Side-chain preferences of a nanobody modelled against a bacterial short-chain dehydrogenase

A glutamate projects from a helix of the target, a bacterial short-chain dehydrogenase, close to two arginines. From this charged corner the site extends across a strand to a second helix and a loop rich in glycine and alanine.

The target sequence is: MLEKSGFDGLGVVVTGAAAGIGAATVEVLGGLGAHVLAVDIDADALTELAARLAGSGAACTVVEADLTDRSDVERIPRVVDESGIVIKGLVNNVGVNSRRSIQDLDPEQWDRDLARNLTSAYLLTRALLPALLAAPRGGSVVNVSSTHALAANPAALGYATTKSGLLGFTRQLAAEFADRGLRVNAVCPGLTMTTRIADRGISQPQERLRDRLLGGRFAEPEEVANGIAFLASDAASYITGVTLPIDGGFTAR

The starting nanobody is: QVQLVESGGGMVQPGGSLRLSCAASGFTFSDFFMSWVRRAPGKGPEWVSTISRKGSSTSYADSVKGRFTISRDNAKNTLYLQMNSLKPEDTALYYCARGVATVRPEGKGHWGQGTQVTVSS

Here is the predicted structure of the unmutated complex.
């Protein structure tokens, strides 16, 4: 099925890569033959990722970087170049929900939400754009948004705003660079079974949200990662500028 | 051109110690996580240890935890592995590798030629 993936030996940069959807994306792409550049701010989590990837046969380079720091962002193209990797794709997956309503979201936290959840994707995409445009058979960007970009939930103002901004970013880049072979798409994951939830169980608020899902369950991280990998792959060669909910039907009704 | 040159191997009795070194050149050493990988006779590559670019975080295979210590000196572009309480099963060719070690080194040559460690009575 994924014989048309087109990753064989080509590089895919994944941000927020050390846990959750990001780590699952690293693992799925590695299994498809990509050389993954796993980017995260958390050096401890990256060393744990390295341990899990050991012996797997997947090519992986880990890069500790704070994507709100411009000098750290500039290091990533240099690491790519020094690694001799030809870039195929970029997965922008960094994001944190500060869980604030407007009266509790002070301007400094608002600025941090913008910087982490939106500006970071812009800075890194801009820094990697020359490599993405040089990709054989065309480059691909997948922006990991959220169902918060599609439907409101309480206490999520900065997160919903910034994740909605990624959708406009996606459409605009897709339109401007399609003639250069670049595809740009977004995913909107819904409720996903994190390691924390698996270890501690589902809370009562989470149970109520689960009941709104058409299939009555949270996604596994791999189920989101499979959608990301598909959009990044050559199997999606005619798909650009779209927003793909991966939410168990949460936003369908 | 990326070069990784391992040294410090040799023969040692069980319970002994060795310190391996890896001299790096041709790339910005401080931008990369670094790893040690070993290959025992008749076996495929086995990941041993990884260290973050600043040296602030380390991880180890279960088989070497508590006995081996990875470190780096970014001013000297050098990676180290201190190996204590050596056992016969530690006998292997030890490689310095850039980033997370893989079992398929054919691509860009991101590890060195290796240094032999032999632990025997």
């Amino acid at each position: 099925m994924l014989e048309k993936s087109g990753f064989d030996g080509l590089g895919v940069v994944v941000t927020g890569a050390a846990a959750g959807i990001g780590a699952a994306t690293v693992e799925v792409l590695g299994g498809l033959g990509a050389h993954v550049l796993a980017v995260d701010i958390d050096a401890d989590a990256l060393t744990e990722l390295a341990a899990r990837l050991a012996g797997s046969g997947a090519a992986c380079t880990v890069v500790e970087a704070d994507l709100t720091d411009r000098s750290d962002v500039e290091r990533i193209p240099r690491v790519v170049d020094e690694s001799g990797i030809v870039i195929k794709g970029l997965v922008n997956n960094v994001g944190v929900n500060s869980r604030r309503s407007i009266q509790d979201l002070d301007p400094e936290q608002w600025d941090r939400d913008l910087a982490r959840n939106l500006t970071s994707a812009y800075l890194l995409t801009r820094a990697l754009l020359p490599a993405l445009l040089a990709a054989p058979r065309g480059g691909s960007v997948v922006n990991v948004s959220s169902t918060h970009a599609l439907a409101a939930n309480p206490a999520a103002l900065g997160y919903a705003t910034t994740k909605s901004g990624l959708l406009g970013f996606t459409r605009q880049l897709a339109a401007e660079f399609a003639d250069r072979g670049l595809r740009v798409n977004a995913v909107c994951p819904g409720l996903t079974m994190t390691t924390r939830i698996a270890d501690r169980g589902i809370s009562q608020p989470q149970e109520r949200l689960r009941d709104r899902l058409l299939g009555g369950r949270f996604a596994e991280p791999e189920e989101v990662a499979n959608g990301i990998a598909f959009l990044a792959s050559d199997a999606a060669s005619y798909i650009t500028g779209v927003t793909l909910p991966i939410d168990g039907g949460f936003t369908a009704r | 051109q990326v070069q990784l040159v391992e040294s410090g191997g040799g023969m040692v009795q069980p319970g002994g110690s060795l310190r391996l070194s890896c001299a790096a050149s041709g790339f910005t050493f401080s931008d990369f996580f670094m790893s040690w990988v070993r290959r025992a006779p008749g076996k495929g590559p086995e990941w041993v240890s990884t260290i973050s670019r600043k040296g602030s975080s380390t991880s180890y295979a279960d088989s070497v935890k508590g006995r081996f210590t990875i470190s780096r000196d970014n001013a000297k572009n050098t990676l180290y592995l201190q190996m204590n309480s050596l056992k016969p099963e530690d006998t292997a060719l030890y490689y310095c590798a850039r980033g997370v070690a893989t079992v398929r080194p054919e691509g860009k040559g991101h590890w060195g030629q290796g240094t032999q460690v032999t632990v025997s009575s």

All structures and effects on binding here are computational judgements from a model of the interface, not measurements. Each mutant is made from, and compared with, the best design so far, called the reference.

The first swap is T28→D in CDR1, where threonine hydrogen-bonds to that glutamate, target E82, through both backbone and side chain. It is predicted to be harmful. No reliable pose emerges, but repulsion between neighbouring carboxylates is a likely cause.

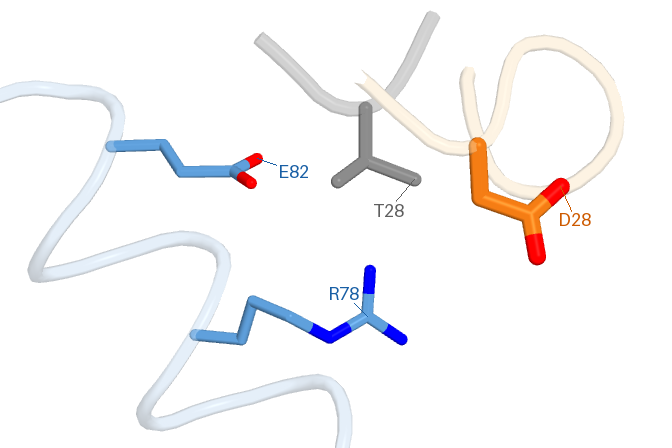
T28→D, with the old side chain in gray, the new one in orange and target R78 and E82 in blue. These views use one predicted model apiece and draw its polar contacts as dashes; a bond that most other predictions lack is treated as absent in the text.

In CDR3, V103→Q replaces a valine resting against target G57. The mutant comes out ahead in the prediction and becomes the reference. Glutamine lies against target G55 and S56 and hydrogen-bonds to the backbone of each, while binder T102 gains a bond to the backbone of target A58. With so little side chain to offer, this loop probably rewards contacts with its main chain.

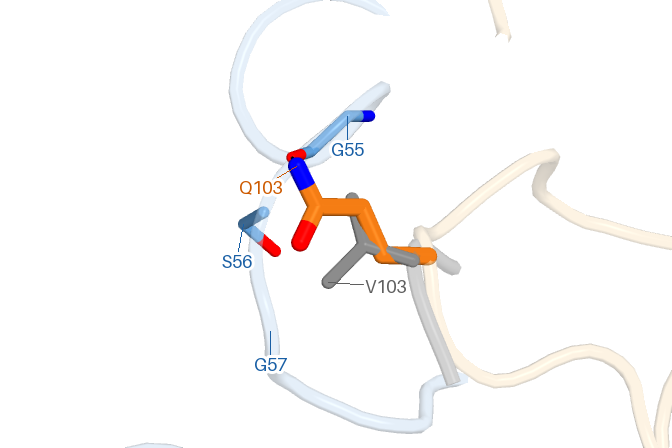
V103→Q beside target G55, S56 and G57.

The next mutant combines F32→L, at a phenylalanine touching target V79 and E82, with Q103→S, at the glutamine bonded to target G55 and S56. The pair is predicted to be advantageous, and both swaps carry forward. Leucine retains only the V79 contact, and serine sits against target G57. Binder F27 and R53 gain contacts with target E82 and E64 respectively, although T102 loses its new bond. Neither swap can be credited separately.

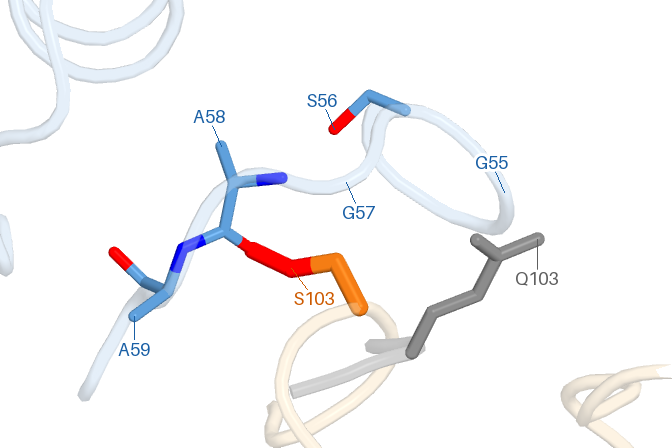
Q103→S along the target stretch from G55 to A59.

S103→T adds a methyl group to the serine beside target G57. This is predicted to be harmless but brings no gain, so serine stays. Threonine keeps the contact and bonds to the G57 backbone, suggesting that either small hydroxyl side chain fits.

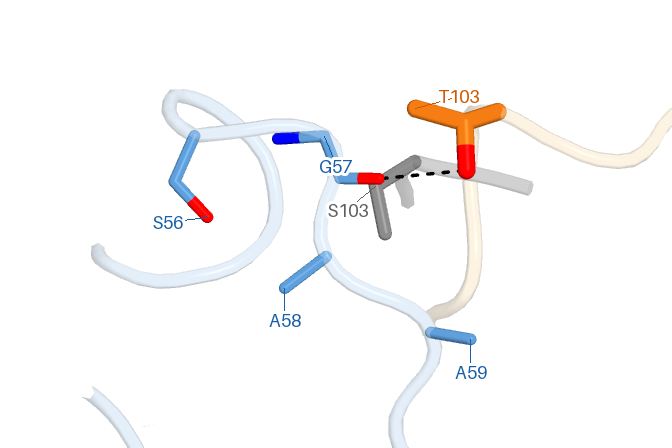
S103→T with target S56, G57, A58 and A59.

T28→D is now made in the updated reference, where threonine still hydrogen-bonds to target E82. Here it is predicted to be severely damaging. Again the binder cannot be placed with confidence, consistent with an acid being unwelcome beside the glutamate.

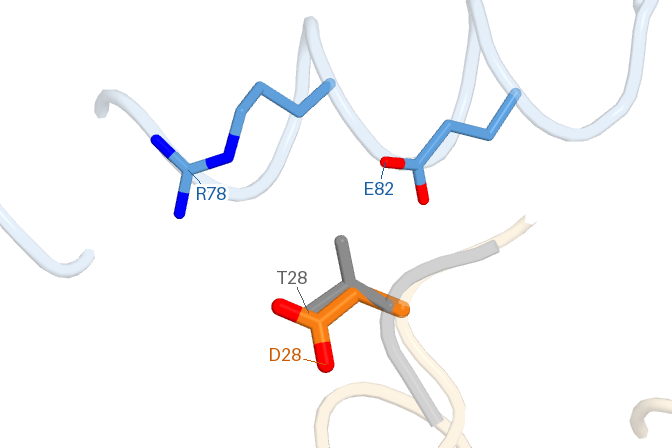
T28→D near target R78 and E82.

In CDR2, S57→L replaces a serine that touches target A43 and D44 and hydrogen-bonds to D44 and T47. The mutant comes out far behind in the prediction. Its pose is uncertain, but a leucine side chain cannot form hydrogen bonds and may be too bulky so near the helix.

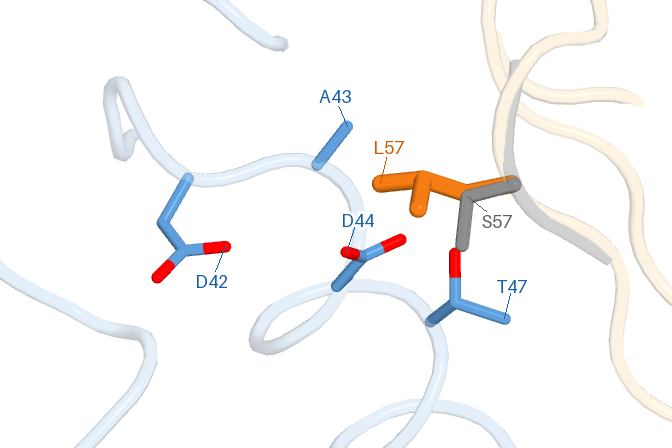
S57→L, overlaid on the reference pose, with target D42, A43, D44 and T47.

G107→P alters a CDR3 glycine that has no consistent contact with the target. The swap is predicted to be helpful and joins the reference. Proline rests on target G84, while binder T102 and E106 gain contacts with target A58 and H35 respectively. Because proline restricts the backbone, it may hold the loop in a shape that suits this surface.

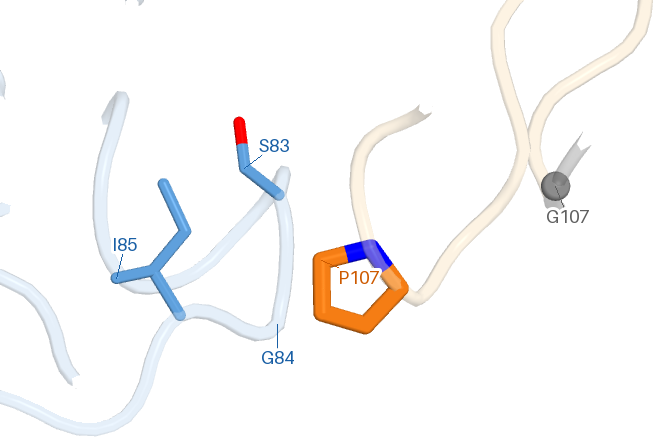
G107→P near target S83, G84 and I85, with the earlier binder overlaid on the new pose.

At the neighbouring position, E106→N replaces a glutamate that lies against target H35 and hydrogen-bonds to target T61. It is predicted to be very harmful. Asparagine only grazes target S83, and new bonds from binder R98 and V100 to the backbone of target E82 and C60 do not compensate. The glutamate's reach, its charge or both probably matter.

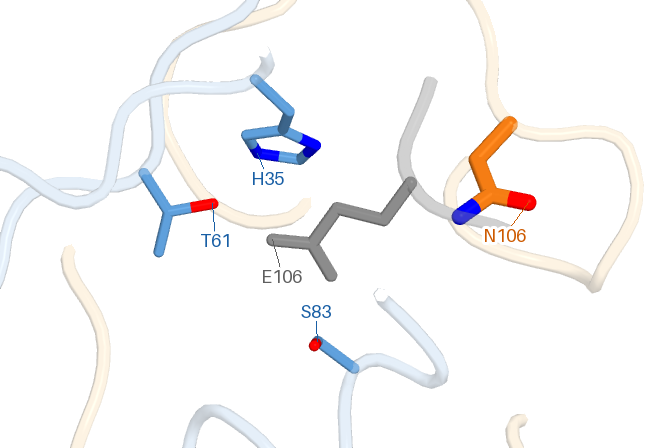
E106→N with target H35, T61 and S83.

F33→Y adds a hydroxyl to the CDR1 ring seated on target L46, T47 and V62. This mutant falls behind in the prediction. Tyrosine preserves those contacts and bonds to the backbone of target A43, but binder R104 and E106 lose their contacts with target A59 and H35. Accommodating the hydroxyl may shift the binder at the expense of CDR3.

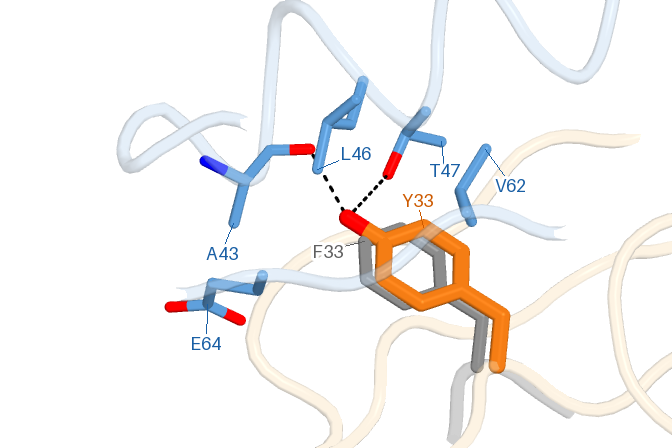
F33→Y among target A43, L46, T47, V62 and E64.

E106→R and K108→R come together. The glutamate engages target H35 and T61, while the lysine touches target S83 and G84 and bonds to the backbone of D81 and S83. The combination is predicted to be damaging. Neither arginine holds a steady contact, and bonds gained elsewhere, including a salt bridge from binder R53 to target E64, apparently cannot replace this stretch of CDR3. Each swap's share is unknown.

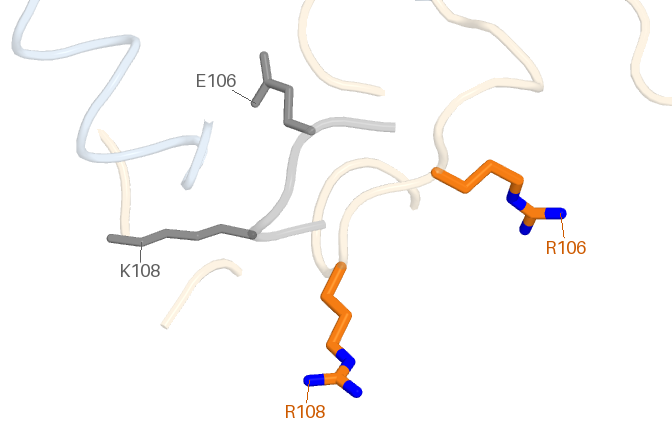
E106→R and K108→R, with the earlier binder overlaid on the new pose.

Another mutant pairs D31→Q with V100→L. The aspartate touches target V79 and forms salt bridges with R75 and R78, despite lying near E82, and the valine nestles among target A50, L53 and V62. The prediction puts this mutant far behind, with no dependable pose. Lost charge pairing, crowding by leucine or both could be responsible.

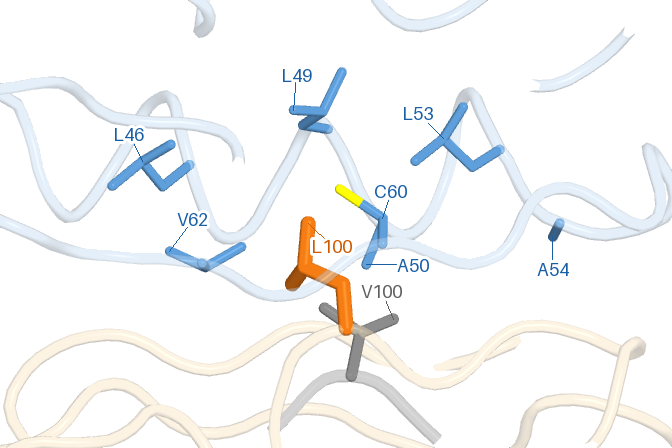
V100→L amid target residues including A50, L53, C60 and V62.

V100→P and S103→A change that same valine and a serine that, in the current reference, hydrogen-bonds to the backbone of target S56. Together they are predicted to be harmful. Proline keeps target A50 and V62 but trades L53 for T61, alanine makes no lasting contact, and binder R104 and E106 lose their hold on target A59 and H35. Either swap might unsettle the loop.

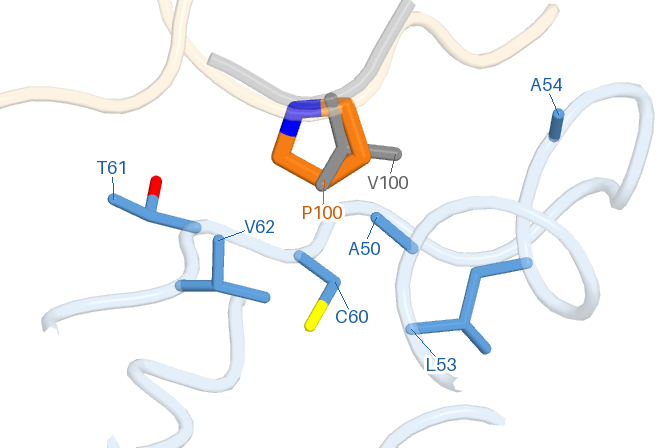
V100→P with target A50, L53, A54, C60, T61 and V62.

A101→L enlarges a CDR3 alanine whose backbone bonds to that of target G55. The mutant comes out behind in the prediction. Leucine instead leans on target A59, while binder T102, R104 and E106 lose contacts with target A58, A59 and H35 respectively. The larger side chain seems to displace its neighbours.

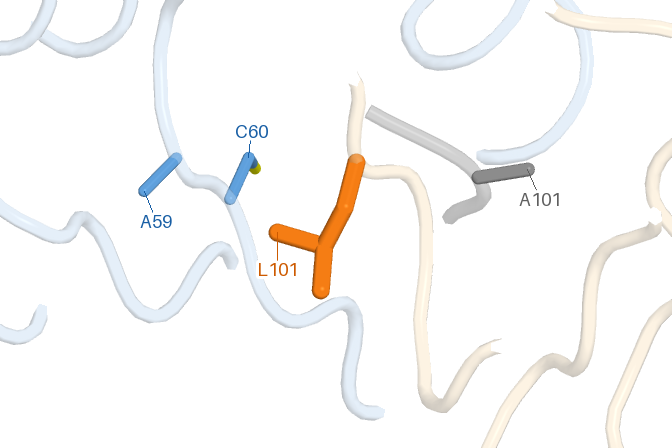
A101→L beside target A59 and C60.

V100→L is next combined with R104→K, changing the valine on target A50, L53 and V62 and an arginine that runs along target G57, A58 and A59. The pair is predicted to be strongly damaging. Leucine touches only target C60, and lysine just brushes G57. Both mutants containing L100 fare badly, which suggests a poor fit, although neither isolates it.

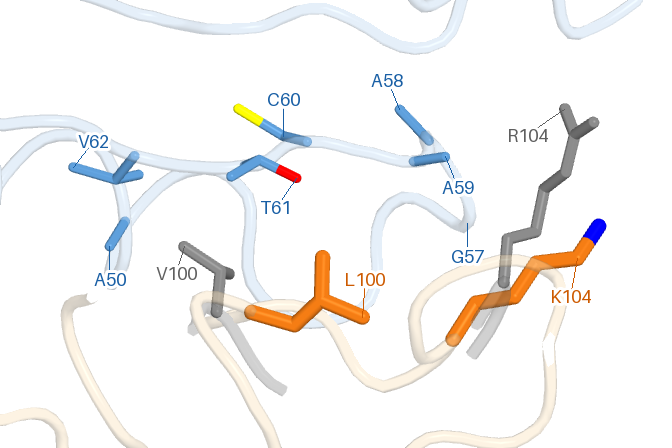
V100→L and R104→K with target A50 and the stretch from G57 to V62.

In the binder's CDR2, S56→K replaces a serine in glancing contact with target A43 and D44. The swap is predicted to be harmful. Lysine merely skims D44 without forming a salt bridge, and these sparse contacts do not explain the result.

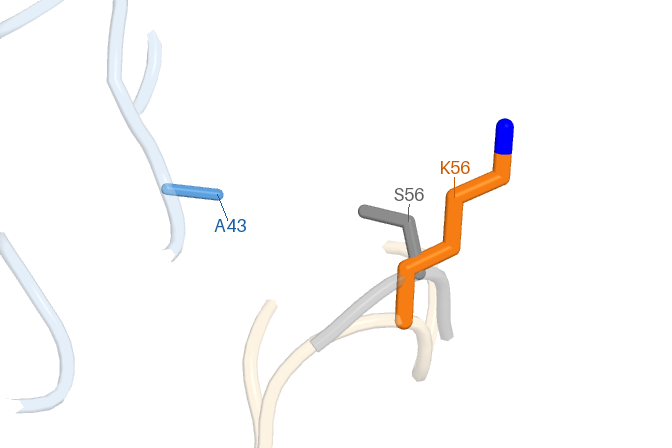
Binder S56→K near target A43.

The best design is therefore the reference carrying F32→L, V103→S and G107→P relative to the start. It comes out far ahead of the starting nanobody in the prediction, and its interface is modelled with moderate confidence.

Its sequence is: QVQLVESGGGMVQPGGSLRLSCAASGFTFSDLFMSWVRRAPGKGPEWVSTISRKGSSTSYADSVKGRFTISRDNAKNTLYLQMNSLKPEDTALYYCARGVATSRPEPKGHWGQGTQVTVSS

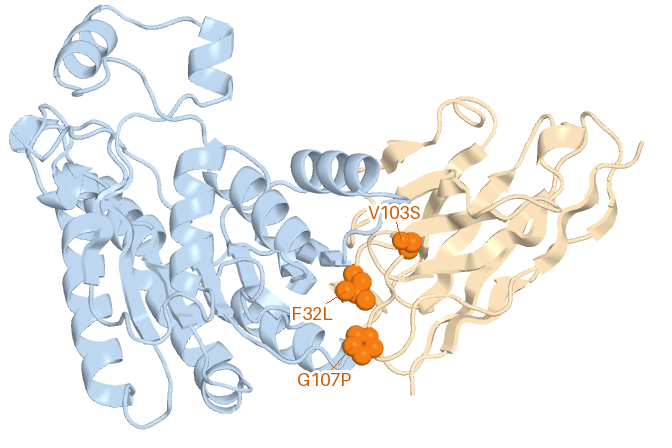
The whole complex, with the target in pale blue, the binder in pale orange and side chains that differ from the start as orange spheres.

Against the target's helices, the predictions favor small hydroxyl side chains at binder positions 28 and 57, facing target E82 and the D44 and T47 pair respectively. They prefer phenylalanine to tyrosine at 33, over target L46 and V62. The best design also sets D31 against the target arginines, L32 on target V79 and the compact V100 among target A50, L53 and V62, though these choices rest on paired swaps.

In CDR3, the predictions favor a small residue at 101, serine or threonine at 103 for the target loop's backbone, glutamate at 106 for target H35 and T61, and proline at 107. Binder R104 and K108 extend the contact surface but are never varied alone. The predictions argue against an acid at 28, bulk at 57 or 101, lysine at 56 and probably leucine at 100, and against any new contact that comes at the cost of the wider CDR3 interface.